User: The target is the IrrE N-terminal-like domain-containing protein from Glutamicibacter.

Target sequence: MTSYHMHLESLASVSGVRVRTAPVPPGHWGLYDHSHKLITIKPGLGRMQYNYALAHELGHAHFGHHGHQPKQERIADKWAARQLIDFEDLLEHSKVSMDRLTTAANLGVLPSVLETYIQSCLSPRQSICLLNHLAEIYA

Starting binder: MELTEKELKELRNAIYIFFRKSSGSIKNEKRKEVVKKVRKALESGLSSEDIFKVARLILNHIFLPPPR

All structures and binding effects here are computed predictions, not experimental measurements.

What does F52→M/L64→R do to the binder?

Advisor: Predicted binding is weaker. In the binder's third helix, F52 originally rests on target S123 and P124, and L64 on target E115. The variant has no reliable pose, so neither the lost ring nor the added charge can be singled out.

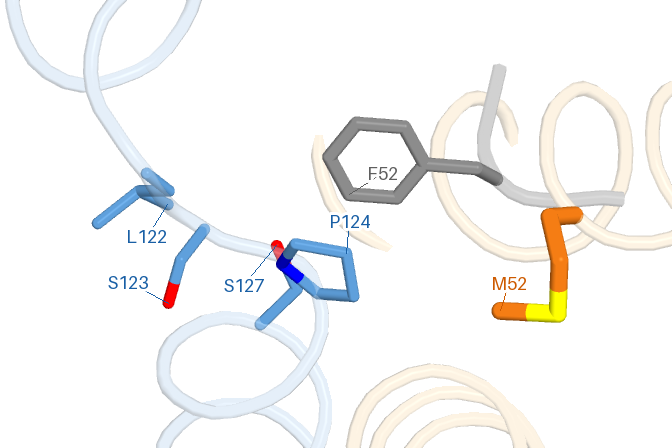
F52→M overlaid on the earlier pose near target S123 and P124, with the old side chain gray, the new one orange and target residues blue. These views use one predicted model apiece and draw its polar contacts as dashes; the text goes by what most predictions agree on, which may be fewer bonds.

User: What about A55→E?

Advisor: It ranks lower. A55, in the third helix, just grazes target L131. The variant cannot be placed with confidence, but a larger, charged side chain probably fits poorly beside that leucine.

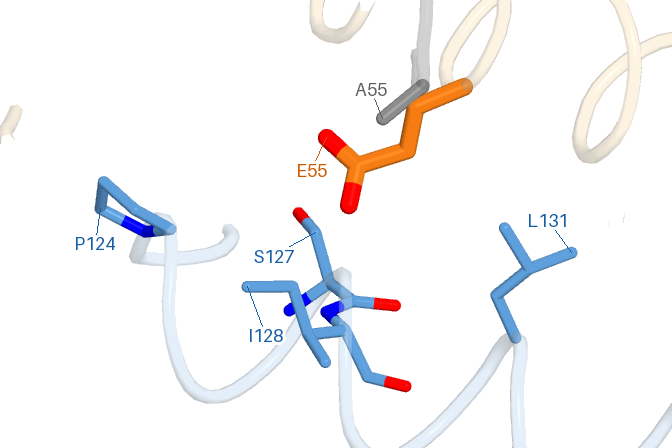
A55→E near target S127, I128 and L131.

User: And K21→A/F52→Y?

Advisor: Predicted binding is about unchanged. First-helix K21 lies against target A135 and A139, whereas alanine meets target Y138 and forms a backbone hydrogen bond with it. Y52 keeps target P124 but loses S123. The binder shifts, moving L3 from target P124 to I128 and giving E7 a salt bridge to target R125, with no net benefit.

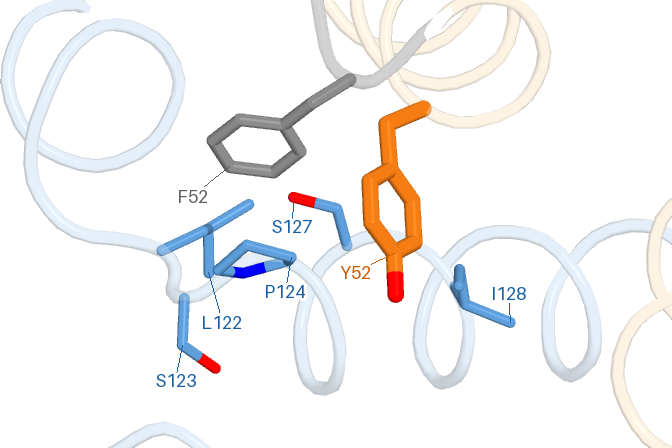
F52→Y near target S123 and P124.

User: How does L11→F/F18→W fare?

Advisor: It ranks about level with the start. In the first helix, F11 keeps leucine's contact with target I128 and adds N132, but W18 loses phenylalanine's hold on target A135 and Y138. Gains and losses may cancel in the shifted pose.

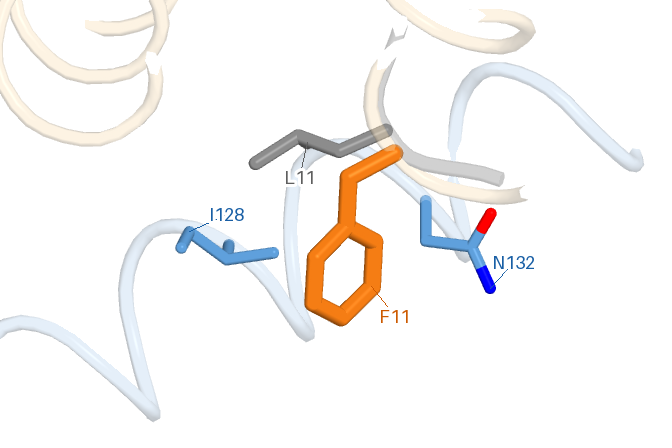
L11→F near target I128 and N132, with the old binder overlaid on the new pose.

User: What happens with F63→D?

Advisor: This is a predicted loss. Third-helix F63 nestles against target M98, I118 and L134. No dependable pose emerges for aspartate, whose short, charged side chain is presumably unsuited to that hydrophobic patch.

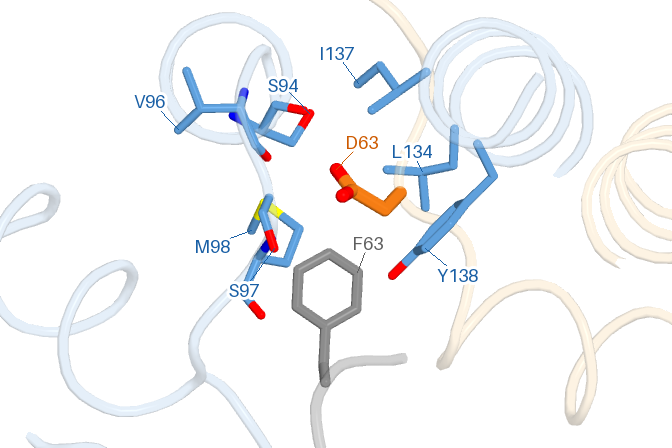
F63→D overlaid on the earlier pose near target M98 and L134.

User: And R39→K/F52→Y?

Advisor: The variant ranks higher and becomes the incumbent. Position 39, in the second helix, has no lasting target contact with either residue. Y52 again keeps only target P124, and the binder shifts so that L3 meets target I128, E7 pairs with target R125, and K21 reaches target Y138. The same tyrosine gives no gain alongside K21→A, so it cannot take sole credit.

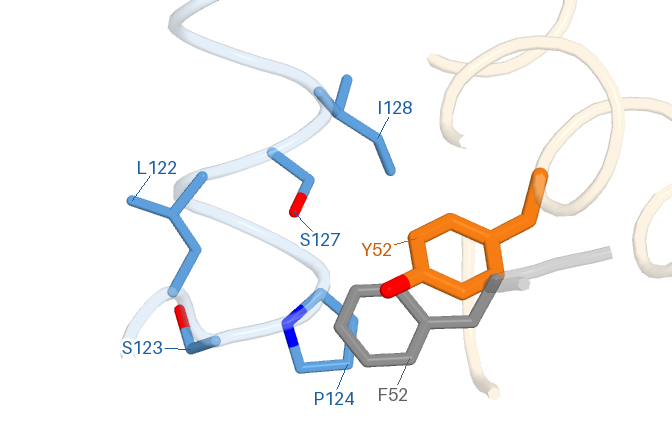
F52→Y near target P124, S127 and I128.

User: What does E10→T/Y52→V do?

Advisor: The ranking hardly moves, and the incumbent stays. First-helix position 10 only brushes target N132 either way. V52 keeps target P124 and adds I128, suggesting that an aromatic ring is not essential here.

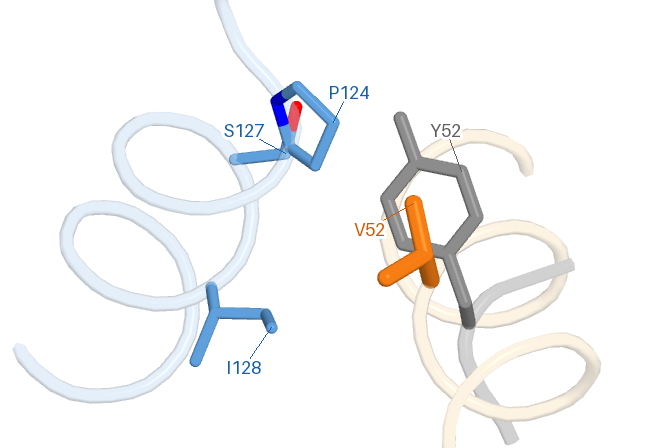
Y52→V near target P124, S127 and I128.

User: How about L59→M/L64→T?

Advisor: Predicted binding is much weaker. In the incumbent, third-helix L59 fits against target S127, L130 and L131, and L64 against target E115. The variant's placement is uncertain. Flexible methionine or smaller, more polar threonine could each spoil that fit.

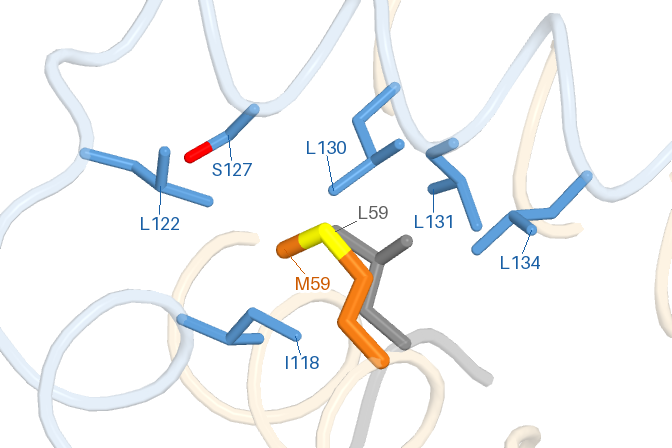
L59→M near target S127, L130 and L131.

User: And V35→L/S48→E?

Advisor: This pair brings a predicted gain and is carried forward. Positions 35 and 48, in the second and third helices, make no stable target contact before or after, so contacts do not explain it. Both new residues favor helices more than the old ones, which might steady the fold.

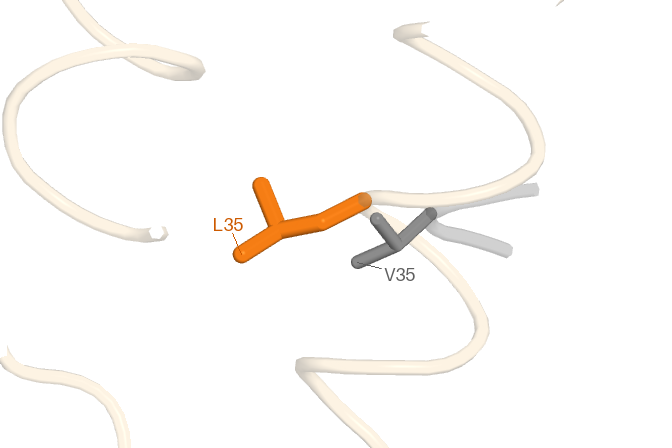
V35→L, with no target residue close enough to show.

User: What about E2→Q?

Advisor: Predicted binding is stronger, making this the incumbent. In the binder's N-terminal loop, E2 has a backbone hydrogen bond to target R125, which Q2 only skims. Binder A14 also loses target N132. These changes do not account for the gain.

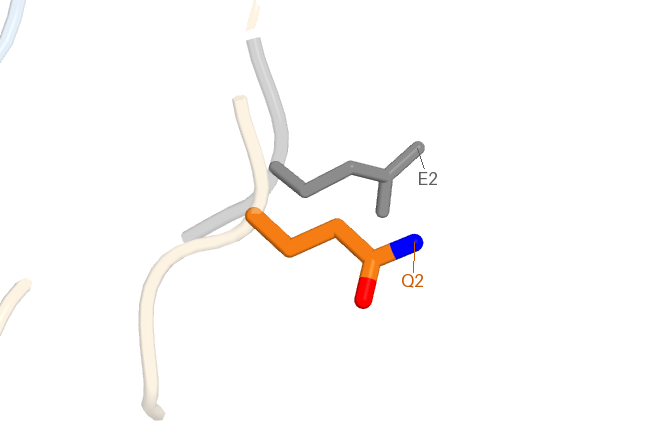
E2→Q, with no target residue close enough to show.

User: How does R31→K/L64→V compare?

Advisor: It ranks far lower. Second-helix R31 has no persistent target contact, and lysine merely grazes target Y138. In the incumbent, L64 lies against target I118 and Q119, while the shorter valine keeps Q119 but trades I118 for E115. Losing that hydrophobic partner may matter, though neither substitution is tested alone.

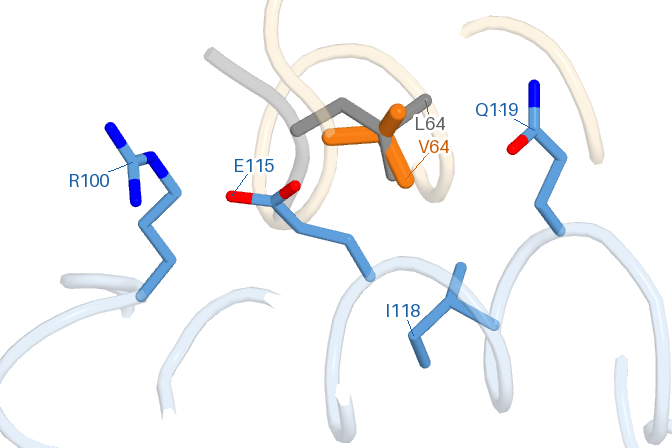
L64→V near target E115, I118 and Q119.

User: And I17→T/L64→I?

Advisor: The predicted loss is large. First-helix I17 lightly touches target A135, Y138 and A139, while threonine settles on Y138. I64 also exchanges target I118 for E115. Since isoleucine matches leucine in size, shape could be involved, but so could threonine's poorer helix-forming tendency.

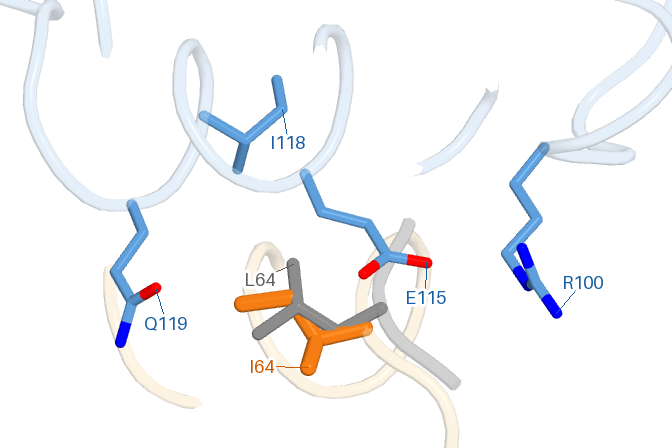
L64→I near target E115, I118 and Q119.

User: What does L64→V/P65→L do?

Advisor: It ranks higher, and both substitutions join the incumbent. V64 now keeps target I118 and Q119 while adding E115. In the adjoining loop, L65 gives up proline's packing against target R100 and E115, but both new residues form backbone hydrogen bonds to R100. Binder I62 also gains target M98. Removing proline may free the backbone to seat valine differently, which would fit the contrast with R31→K/L64→V.

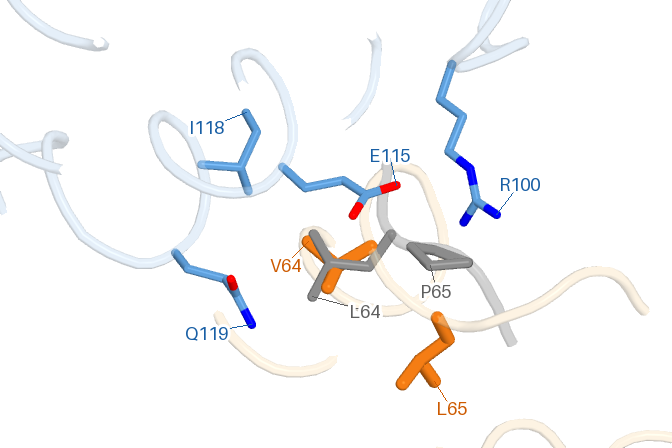
L64→V/P65→L near target R100, E115, I118 and Q119.

User: What about I51→L/P67→D?

Advisor: Predicted binding is weaker. Third-helix position 51 has no regular target contact either way. In the binder's tail, P67 brushes target R100, whereas aspartate sits near target D99, where the negative charges may repel.

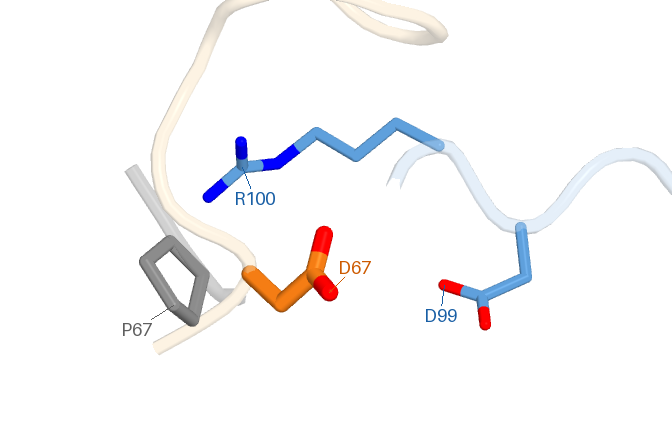
P67→D near target D99 and R100.

User: And V38→A/P67→D?

Advisor: This variant ranks far lower. D67 again approaches target D99, and binder Y52 loses target S127. Second-helix position 38 stays off the interface, so the larger drop might reflect looser packing within the binder.

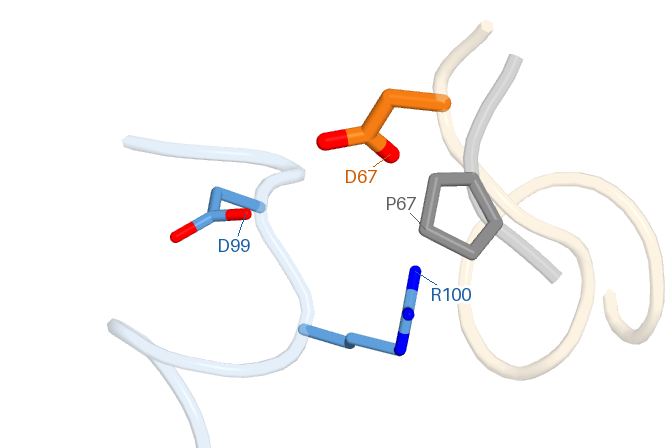
P67→D beside target D99 and R100.

User: How does M1→P/P67→D fare?

Advisor: It gives a large predicted loss. At the binder's N-terminus, M1 covers target P124 and I128, while proline contacts P124 and R125. Binder R56 loses its hydrogen bond to target S127. Here D67 forms a salt bridge with target R100, so repulsion cannot explain every loss involving this aspartate.

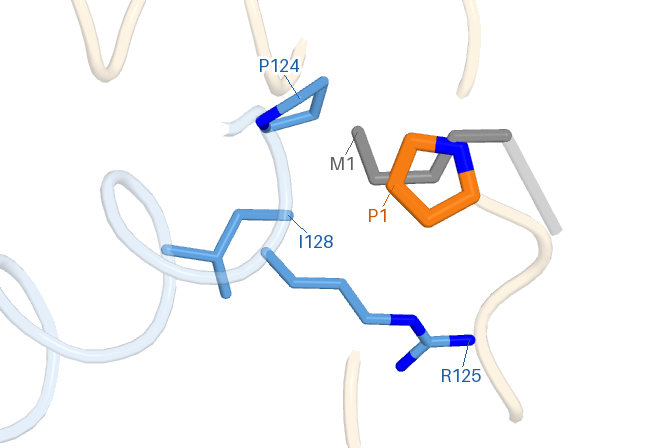
M1→P near target P124, R125 and I128.

User: What happens with L65→F?

Advisor: Predicted binding is much weaker. This loop position keeps its backbone hydrogen bond to target R100, while binder Y52 loses target S127. The bulkier ring may be hard to accommodate, but the contacts do little to explain so large a drop.

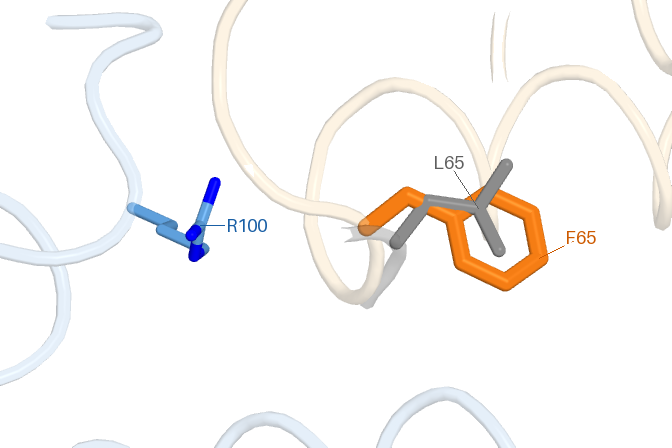
L65→F near target R100.

User: Which design is best overall?

Advisor: The incumbent carrying E2→Q/V35→L/R39→K/S48→E/F52→Y/L64→V/P65→L ranks far higher than the start, and its interface is predicted with confidence.

Its sequence is: MQLTEKELKELRNAIYIFFRKSSGSIKNEKRKEVLKKVKKALESGLSEEDIYKVARLILNHIFVLPPR

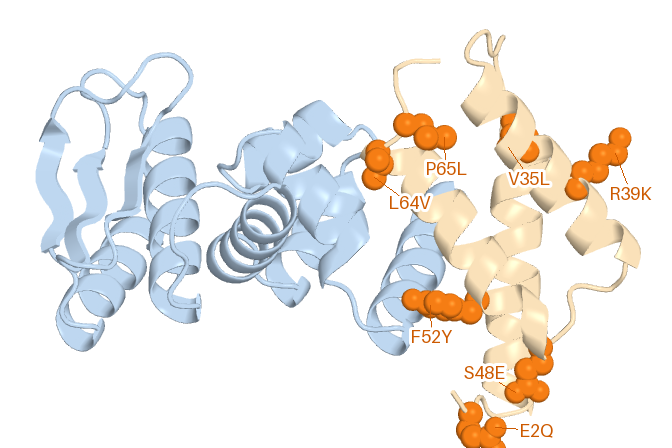
The whole final complex, with the target pale blue, the binder pale orange and side chains that differ from the start as orange spheres.

User: What does this target want from a binder?

Advisor: The predictions favor hydrophobic side chains along the target helix running from P124 to Y138. Binder M1, L3 and L11 cover target I128, while F18, I58 and L59 gather around target L131. Binder F63 reaches target I118 and L134, and I62 meets target M98. Position 52 appears more tolerant, with phenylalanine, tyrosine and valine all able to rest on target P124.

Polar contacts complete the modelled interface: acidic E7 pairs with target R125, R56 hydrogen-bonds to target S127 and the I118 backbone, and binder positions 64 and 65 make backbone hydrogen bonds to target R100. There, the predictions favor valine and leucine together, with position 64 still reaching target I118.

They disfavor acidic residues at binder positions 55 and 63, and phenylalanine at 65. Aspartate at 67 and replacing L64 while P65 remains also look unfavorable, although both appear only alongside other substitutions.